Redesigning a small helical binder for Ribonuclease P protein component 4, one mutant at a time

The surface covered by this binder is a mixed one. Part is greasy, built from leucine, isoleucine, valine and proline side chains, and part is polar, with several arginines, a glutamate and stretches of exposed backbone that can take hydrogen bonds. It belongs to Ribonuclease P protein component 4, a protein subunit of the enzyme that trims the leader from precursor transfer RNAs. The binder is a 70-residue minibinder made of helices joined by short loops. Every structure and every outcome described here was computed; nothing was measured in a laboratory.

The target sequence, which may be one domain of the protein: MPRKHEAKKKVYRTIALRRIHFLFSLAETYALTGKLQLSDRYVALARKMSMKYLVPIPSQFSRRFCKHCYCYLLPSLNCRVRIHRGMIIMYCMKCKKFNRIPLHTRTSQSK

The starting binder: DREKLERFVERFLSRMGKSRETEERFKRFLSRNPRIMRKLLRLVKAGRDEEVMREISRAFSRFVEEVRSQ

Predicted starting complex, target first:
Amino acid sequence: MPRKHEAKKKVYRTIALRRIHFLFSLAETYALTGKLQLSDRYVALARKMSMKYLVPIPSQFSRRFCKHCYCYLLPSLNCRVRIHRGMIIMYCMKCKKFNRIPLHTRTSQSK
Amino acid sequence: DREKLERFVERFLSRMGKSRETEERFKRFLSRNPRIMRKLLRLVKAGRDEEVMREISRAFSRFVEEVRSQ
């Protein structure tokens, strides 16, 4: 008989993922209105939920913060963005490290 | 070439992980800035894809500055 713990874990992971989506929605809103301290706090909360409930942060959100110091990245304000050899290169001005995102999604189409 | 430019904008913002709402706000910013729009359309017509993306990234930085100043 399957354990009730596994059904509860799935429910908790679903709730955690919804909260992660919500936290990143708040982080984006606050970053665009200049409240980066709040955005950084929401990123930290989302990471805590991800680690606690073993839910990976979707890549669309993980690209919003520095992979090294976890500050919320906003072009012109706390990072510089360059395009080089098919990559978006985001230089985090807080920790002075680079974050690289491919411009093109690798797909099965060979074109 | 307006459609092609929109695809570049959507790609850039999608790769950066930005929301649909932010994308729409940025598109409105571009429509309010005819000098930026003309430069982007010239680059699209010339087929200079990385230069299009570079200009989009610069325009996005200006968009962020404008939003923050309000």
């Amino acid at each position: 008989m399957p354990r009730k713990h596994e059904a509860k874990k799935k429910v908790y992971r679903t709730i955690a993922l919804r909260r992660i989506h919500f936290l990143f929605s708040l982080a984006e809103t606050y970053a665009l209105t200049g409240k980066l301290q709040l955005s950084d706090r929401y990123v930290a909360l989302a990471r805590k939920m991800s680690m606690k409930y073993l839910v990976p942060i979707p890549s669309q959100f993980s690209r919003r913060f520095c992979k090294h110091c976890y500050c919320y990245l906003l072009p012109s304000l706390n990072c510089r963005v360059r395009i080089h050899r098919g990559m978006i290169i985001m230089y985090c001005m807080k920790c002075k490290k680079f974050n690289r995102i491919p411009l093109h999604t690798r797909t099965s189409q060979s074109k | 070439d307006r459609e092609k430019l929109e695809r570049f904008v959507e790609r850039f913002l999608s790769r950066m992980g930005k929301s649909r709402e932010t994308e729409e706000r940025f598109k409105r910013f571009l429509s309010r800035n005819p000098r930026i729009m003309r430069k982007l359309l010239r680059l699209v017509k010339a087929g200079r894809d990385e230069e299009v993306m570079r200009e989009i990234s610069r325009a996005f930085s200006r968009f962020v500055e404008e939003v923050r100043s309000q």

On the target, the site combined helix residues around Glu28, Leu32, Arg63 and Arg64, a loop from Tyr72 to Leu77, and strand residues including Val81, Ile83, Ile88 and Met90. The binder met it mainly with its first and fourth helices. Phe12, Arg15 and Met16 lay on the first, and Glu50, Met53, Arg54, Phe60, Ser61, Val64, Val67 and Arg68 on the fourth. In the loop after the first helix, Ser19 hydrogen-bonded to the target's Glu28, as did Thr22 at the start of the second helix. Each mutant below was built on the running best, which at first was the starting binder.

The first mutant had alanine in place of Ser61, in the fourth helix, and was predicted to be strongly damaging. Ser61 had made a hydrogen bond through its backbone to the target's Ser76. Ala61 only grazed Pro75, the binder shifted on the surface, and Arg15 lost its hydrogen bond to Thr105. Alanine is small and nonpolar, so it probably offered little to hold this spot, though that alone hardly accounts for so large a drop. The starting binder remained the running best.

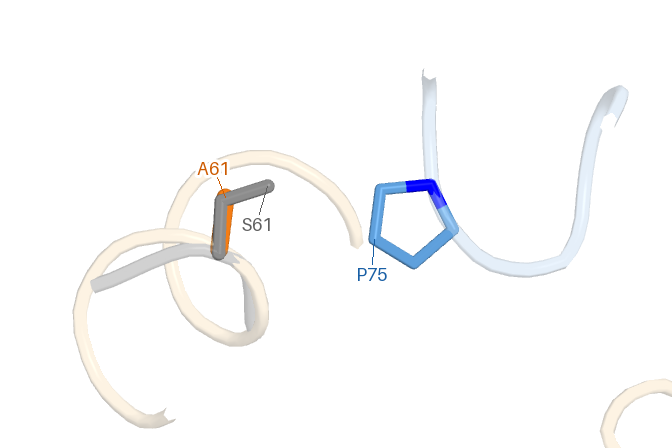
Alanine in place of Ser61 near the target's Pro75, with the old side chain in gray, the new one in orange and the target's residues in blue. These views use one predicted model apiece and draw its polar contacts as dashes; the text goes by what most predictions agree on, which may be fewer bonds.

Next came histidine in place of Arg15, in the first helix, together with glutamine in place of Gly17, in the loop that follows. The pair was less likely to bind, by the model. Arg15 had packed on Ile88, Leu103 and Thr105 and hydrogen-bonded to Thr105 and the backbone of Pro102, despite sitting near the like-charged Arg63. His15 kept much of this but lost Thr105, while Gln17 gained several hydrogen bonds to target backbone from Ser59 to Arg63. More contacts did not mean a better prediction, and the contacts do not explain why. The mutant was set aside.

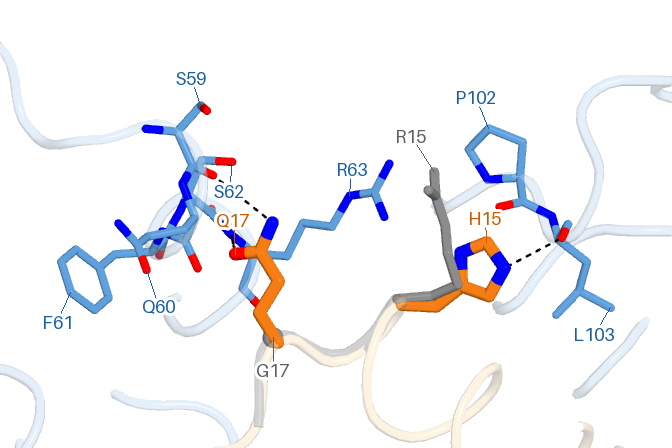
Histidine in place of Arg15 and glutamine in place of Gly17, near the target's Gln60, Arg63, Pro102 and Leu103.

Another mutant carried glutamine in place of Arg15 and lysine in place of Arg68, near the end of the fourth helix. It was predicted to be tolerated, with no real change in either direction. Gln15 still hydrogen-bonded to the backbone of Pro102 and packed on Leu103, but gave up Ile88 and Thr105. Lys68 stayed on Leu77 and also reached Gly34. Both new side chains are polar and fairly long, which may be why the pair held its ground. Without a gain, it did not replace the running best.

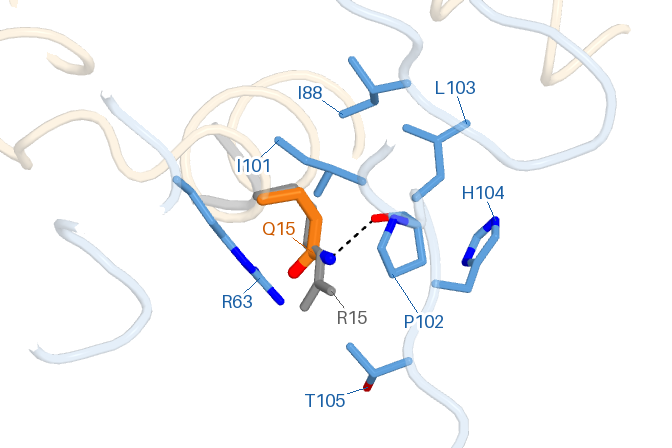
Glutamine in place of Arg15, near the target's Arg63, Ile88, Pro102, Leu103 and Thr105.

With tyrosine in place of Ser61, the mutant was predicted to be damaging. Tyr61 touched more of the target than serine had, packing on Arg64, Leu73 and Pro75 and hydrogen-bonding to the backbone of Leu73. Yet the whole binder settled in a different position. A likely reading is that so bulky a ring did not fit here without displacing its neighbors. The starting binder was kept.

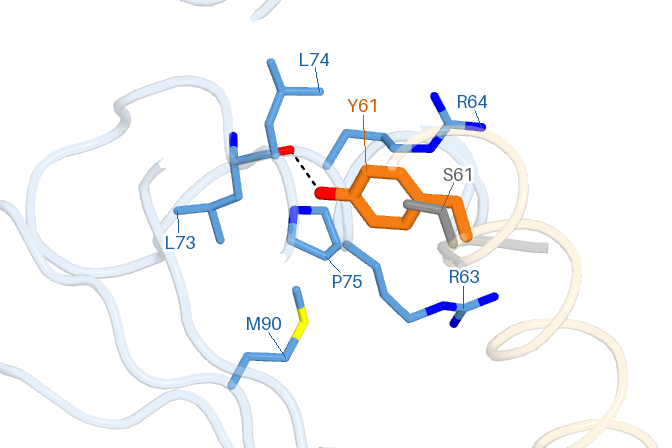
Tyrosine in place of Ser61, near the target's Arg64, Leu73 and Pro75.

Lysine in place of Arg25, in the second helix, was then combined with alanine in place of Val64, in the fourth. This mutant was less likely to bind, by the model. Arg25 had hardly met the target, and Lys25 had no steady contact at all. Val64 had packed on Leu74, and Ala64 still did, but with a smaller side chain. Less greasy surface at position 64 is a plausible cause, although the two changes were not separated. New contacts from Glu50 to Arg85 and from Arg68 to Ser76 did not rescue it, and it was dropped.

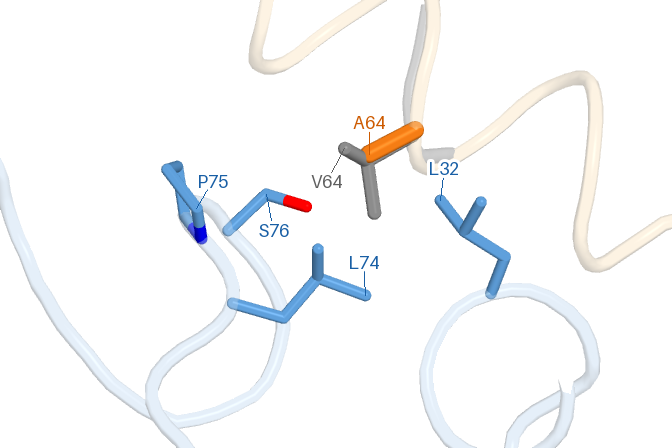
Alanine in place of Val64, near the target's Leu32, Leu74 and Pro75.

Tryptophan in place of Phe60 and isoleucine in place of Val67, both in the fourth helix, made a mutant predicted to be strongly damaging. Trp60 still packed on Pro75 and added a hydrogen bond to its backbone, and Ile67 stayed on Leu32 as valine had. The losses were elsewhere: Phe12 left Ile88, Arg15 lost its hydrogen bond to Thr105, and Glu65 no longer packed on Ser76. Tryptophan is larger than phenylalanine and may have pushed the helix out of place. The running best did not change.

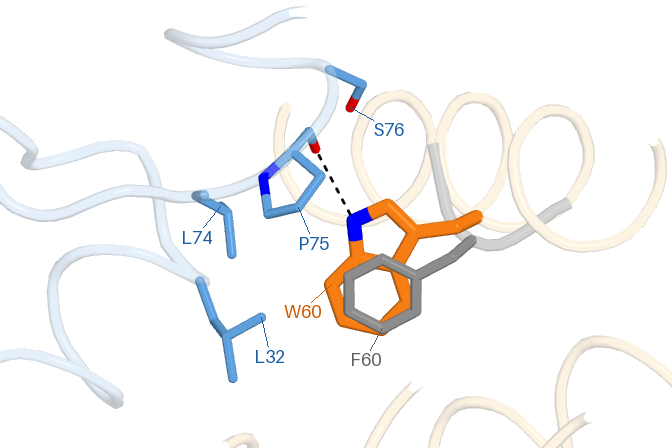
Tryptophan in place of Phe60, near the target's Pro75 and Ser76.

The same tryptophan in place of Phe60 was also paired with methionine in place of Arg68, and again the prediction was strongly damaging. Here the model found no arrangement it could trust, so the contacts cannot be read. Before the changes, Phe60 had packed on Pro75 and Arg68 on Leu77. Tryptophan's extra bulk is again a possible cause, but methionine's share is unknown. The starting binder stood.

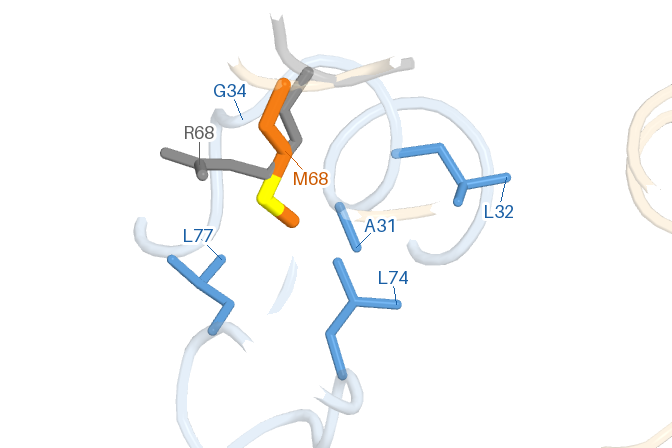
Methionine in place of Arg68, laid onto the earlier design's pose near the target's Leu32, Gly34 and Leu77.

Aspartate in place of Glu50, early in the fourth helix, and lysine in place of Arg68 were predicted to be tolerated, leaving binding about where it was. Glu50 had packed on Ile83 and hydrogen-bonded to the backbone of Arg85 and Gly86, whereas the shorter Asp50 only brushed these residues. Lys68 kept its place on Leu77. Aspartate preserves the negative charge near Arg85, which may have softened the loss of reach. The mutant was not carried forward.

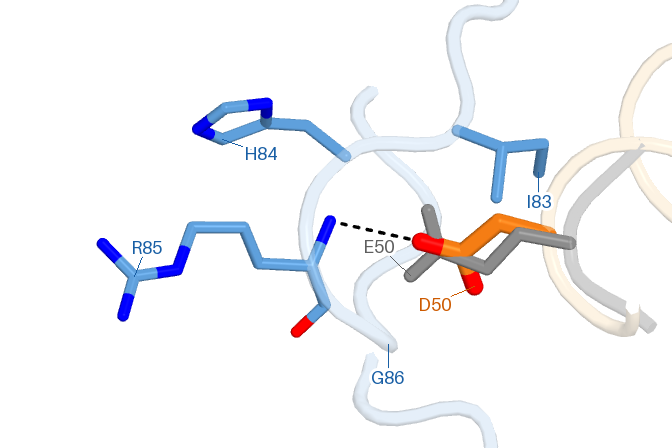
Aspartate in place of Glu50, near the target's Ile83, Arg85 and Gly86.

In the next mutant, tryptophan stood in place of Arg15 and lysine in place of Ser19, in the loop after the first helix. It was predicted to be strongly damaging, and the model gave no reliable pose. Two sets of polar contacts were at stake: those of Arg15 with Pro102 and Thr105, and those of Ser19 with Glu28. Tryptophan is bulky and cannot replace arginine's charge, which may have contributed, but nothing here separates the two changes. The starting binder was retained.

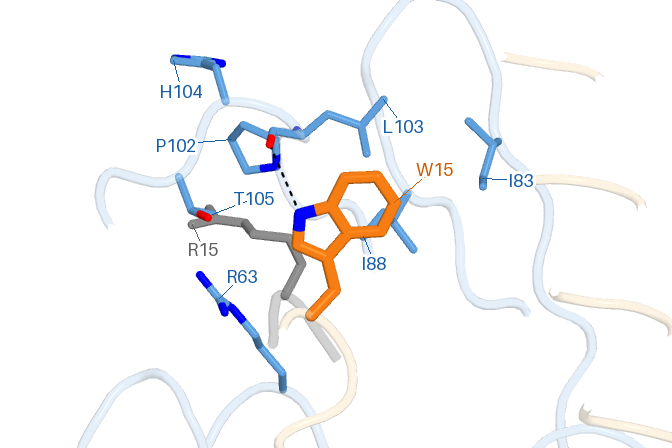
Tryptophan in place of Arg15, near the target's Arg63, Ile88, Pro102 and Thr105.

Leucine in place of Phe12, in the first helix, was joined with valine in place of Ser61. The result was far less likely to bind, by the model. Phe12 had packed on Val81 and Ile88, but Leu12 ended up against Ser76, and Val61 packed on Arg64 and Pro75. The binder had taken up a different position. Valine offers no polar group to this partly polar spot, a possible factor in the shift. Neither change was kept.

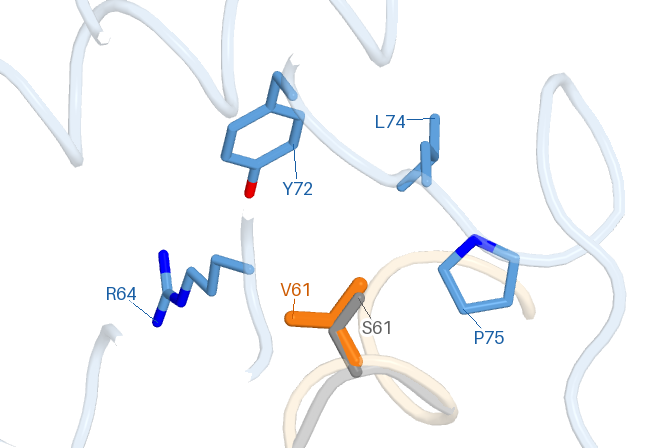
Valine in place of Ser61, near the target's Arg64, Leu74 and Pro75.

Leucine in place of Phe12 returned, this time with glutamate in place of Ser61, and this mutant was predicted to be advantageous. Leu12 now packed on Ile88. Glu61 packed on Pro75 and Ser76, and its side chain hydrogen-bonded to the backbone of Val81. Met16 moved from Pro75 to Val81, and Val64 and Glu65 gained contacts with Ser76. Since leucine was present in this mutant and the previous one, the contrast between them favors glutamate over valine at position 61, probably because glutamate is polar and can reach the backbone. Whether leucine helped by itself is unknown. Both changes were carried forward in a new running best.

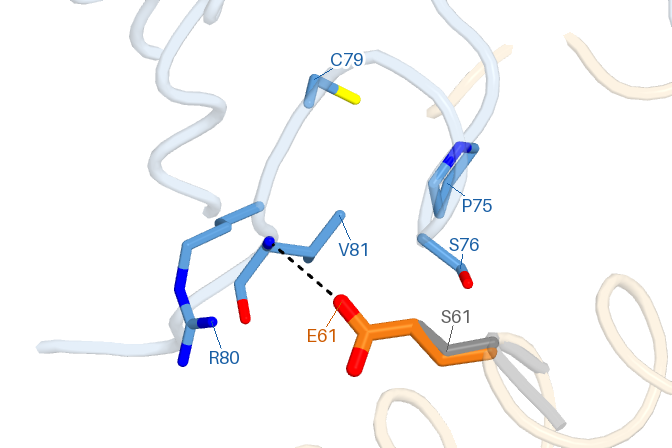
Glutamate in place of Ser61, near the target's Pro75, Ser76 and Val81.

On this new background, glycine took the place of Asp49 and tyrosine the place of Glu50, side by side in the fourth helix. The mutant was predicted to be damaging. Residue 49 had no steady target contact before or after. Glu50 had hydrogen-bonded to the backbone of Arg85 and Gly86, while Tyr50 barely met Ile83, and Arg54 lost its hydrogen bond to the backbone of Ile83. Losing glutamate's charged group is a likely part of the cause, but glycine also makes helices more flexible, so the blame cannot be assigned. The running best stayed.

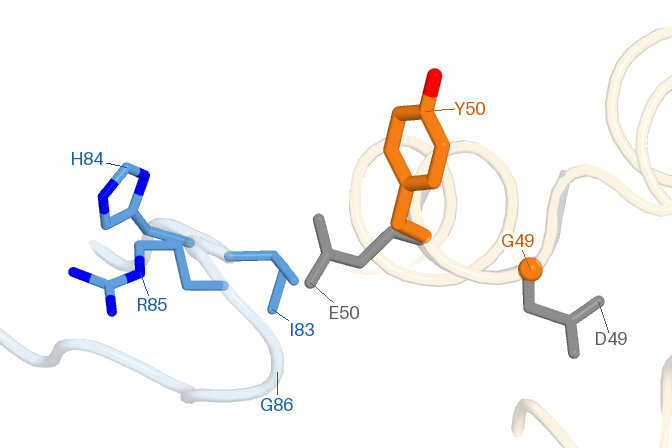
Tyrosine in place of Glu50 and glycine in place of Asp49, near the target's Ile83, Arg85 and Gly86.

Methionine in place of Arg15 and histidine in place of Glu65, in the fourth helix, were predicted to be strongly damaging together. Met15 packed on Ile88 and Ile101 but made none of arginine's hydrogen bonds. His65 only skimmed Ser76, to which Glu65 had hydrogen-bonded. Arg11 also lost its bond to His104, and Val64 its packing on Ser76. The loss of polar contacts at position 15 may have mattered, though the pair leaves this open. The mutant was discarded.

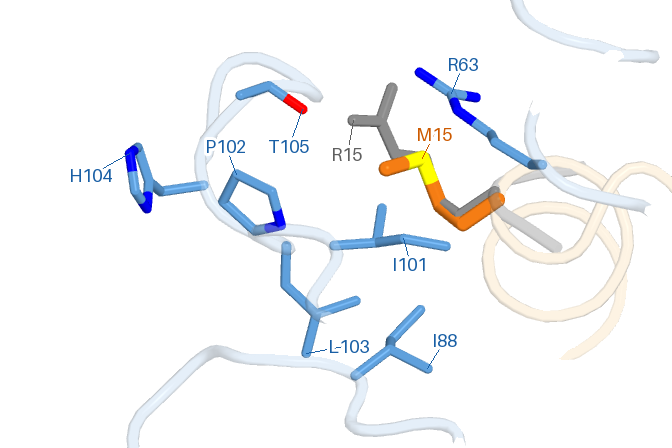
Methionine in place of Arg15, near the target's Ile88, Ile101, Pro102 and Leu103.

A single change followed, phenylalanine in place of Lys18, in the loop after the first helix, and it was predicted to be advantageous. Lys18 had made one hydrogen bond, to the backbone of Leu73. Phe18 instead packed on Glu28, Arg64, Leu74 and Pro75. Hydrogen bonds from Arg11 to His104 and from Arg15 to Thr105 were lost, and the backbone bond to Arg64 passed from Gly17 to Met16. A large aromatic ring suits a patch containing leucine and proline, and that packing probably outweighed the losses. With nothing else changed, the predicted gain belongs to this residue. Phe18 joined the running best.

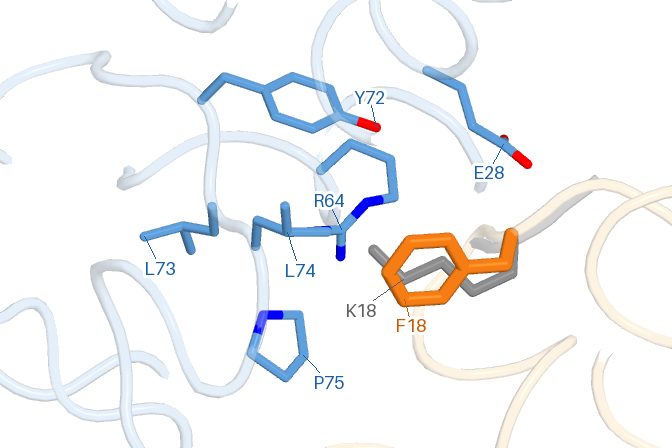
Phenylalanine in place of Lys18, near the target's Glu28, Arg64, Leu74 and Pro75.

Serine in place of Arg15 and lysine in place of Arg68 gave a mutant predicted to be tolerated, about level with the running best. Ser15 kept the backbone hydrogen bond to Arg63, packed on Leu103, and bonded through its side chain to the backbone of His104. It lost Ile88 and Pro102. Lys68 again packed on Leu77. Serine is small but polar, so it could keep some hydrogen bonding here. The running best was unchanged.

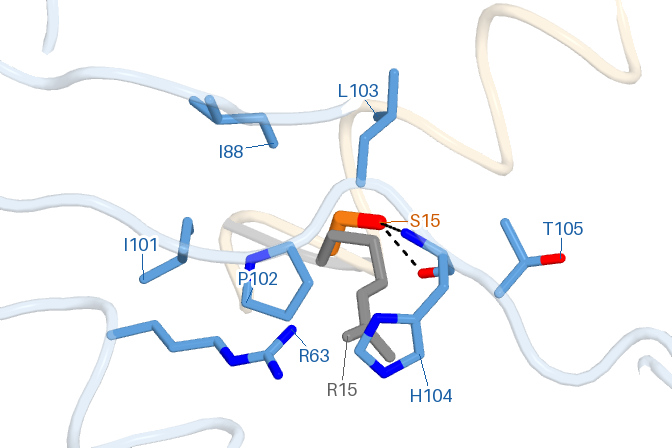
Serine in place of Arg15, near the target's Arg63, Ile88, Leu103 and His104.

Tyrosine in place of Phe60 and arginine in place of Glu65 were also predicted to be tolerated, with no clear gain or loss. Tyr60 packed on Pro75 just as phenylalanine had, as might be expected of a ring of similar size. Arg65 hardly touched Ser76, so the hydrogen bond from Glu65 was gone without a visible penalty. The two changes were left out.

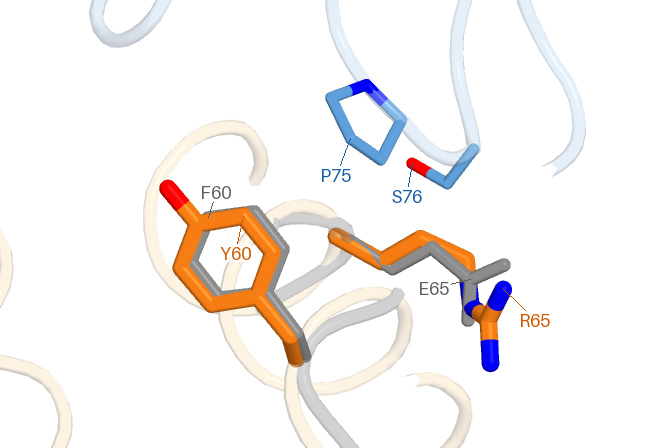
Tyrosine in place of Phe60 and arginine in place of Glu65, near the target's Pro75 and Ser76.

Alanine in place of Glu65 came together with valine in place of Arg68, and the mutant was more likely to bind, by the model. Ala65 gave up the hydrogen bond to Ser76 and barely met it. Val68 packed on both Leu32 and Leu77, where Arg68 had packed on Leu77 alone, while Arg15 no longer packed on Leu103. A greasy side chain between two leucines is a sensible source of the gain, but the changes were made together and the credit must be shared. Both entered the running best.

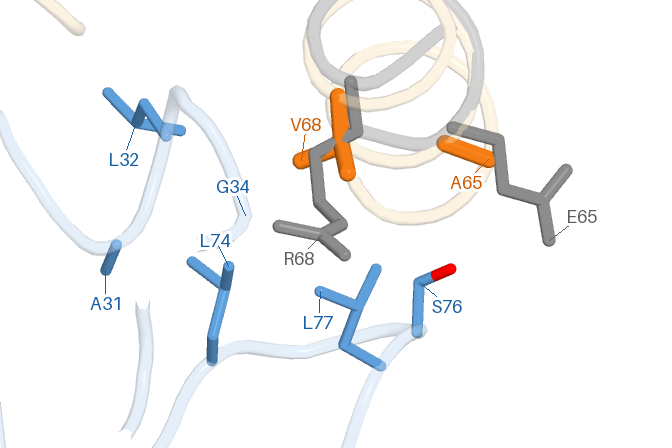
Valine in place of Arg68 and alanine in place of Glu65, near the target's Leu32, Ser76 and Leu77.

Phenylalanine in place of Gly17 and tyrosine in place of Thr22 were then predicted to be strongly damaging. Gly17 had only skirted the target, and Thr22 had hydrogen-bonded to Glu28. Phe17 packed on Glu28 and Leu32, and Tyr22 on Leu32, but Phe18 lost Leu74 and Pro75, and Arg15 lost its backbone bond to Arg63. Two added rings probably crowded out the one already in place. The running best was kept.

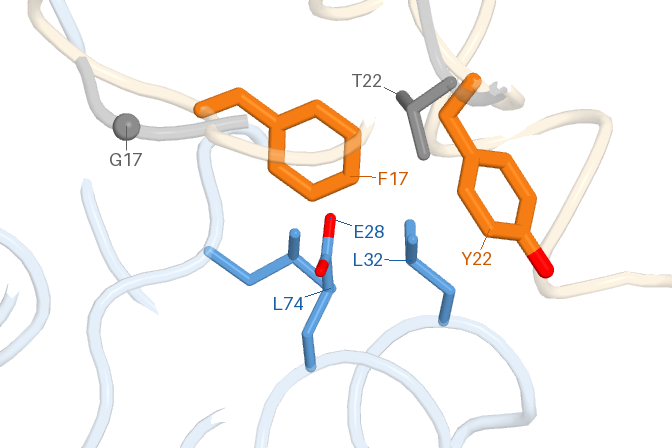
Phenylalanine in place of Gly17 and tyrosine in place of Thr22, near the target's Glu28, Leu32 and Leu74.

Tyrosine in place of Val67, in the fourth helix, was predicted to be tolerated, making little difference. Tyr67 packed on Leu32 as valine had, and Arg15 regained its packing on Leu103. Both side chains can cover a leucine, which fits the flat result. Valine stayed.

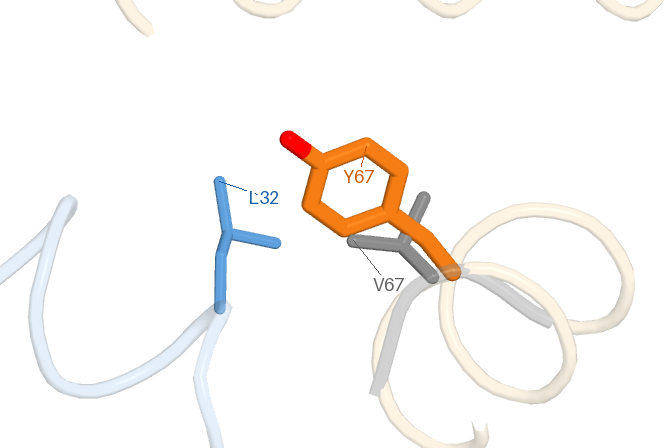
Tyrosine in place of Val67, near the target's Leu32.

The overall best was therefore the mutant that had gained Ala65 and Val68, on top of Leu12, Phe18 and Glu61. The model put it far ahead of the starting binder and was confident of its interface.

The final binder: DREKLERFVERLLSRMGFSRETEERFKRFLSRNPRIMRKLLRLVKAGRDEEVMREISRAFERFVAEVVSQ

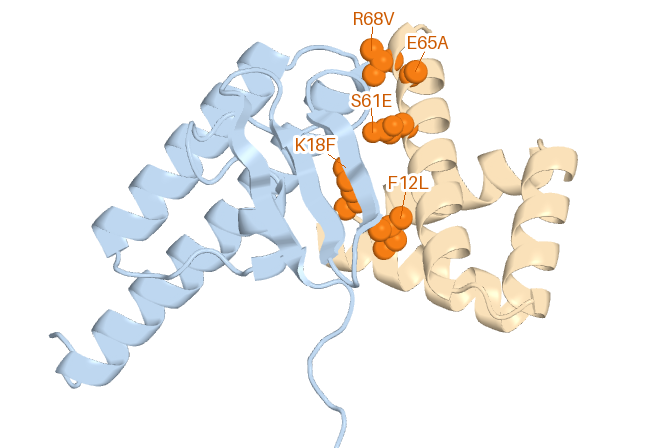
The whole final complex, with the target in pale blue, the binder in pale orange and the side chains that differ from the start as orange spheres.

What the predictions favored on this target was greasy packing in a few definite places, framed by polar contacts. Position 18 gave the clearest lesson: a large aromatic side chain there covered Leu74 and Pro75, and it was the only gain traced to a single change. Position 61 favored glutamate, long and polar enough to reach the backbone of Val81. Alanine and tyrosine were each damaging there alone, and valine did worse than glutamate beside the same Leu12.

Along the rest of the fourth helix, position 60 wanted a ring the size of phenylalanine or tyrosine against Pro75. Tryptophan is best avoided, since both mutants carrying it fared badly, though each had a second change. Position 64 probably wants at least the bulk of valine. Valine and tyrosine both served at 67, facing Leu32. At 68, lysine was tolerated in every pair that held it, while valine was part of an improvement. The hydrogen bond from position 65 to Ser76 seems dispensable. An acidic residue at 50 is the safer choice near Arg85 and Gly86.

Position 15 tolerated the polar glutamine and serine, each beside Lys68. Histidine, tryptophan and methionine all appeared in damaging pairs, so they are risky but not proven at fault. Ser19 and Thr22, which bond to Glu28, are best left alone, as is the small Gly17 beside Phe18. Above all, extra contacts were no guarantee: several mutants touched more of the target and were still predicted to bind less well, often when the binder had shifted.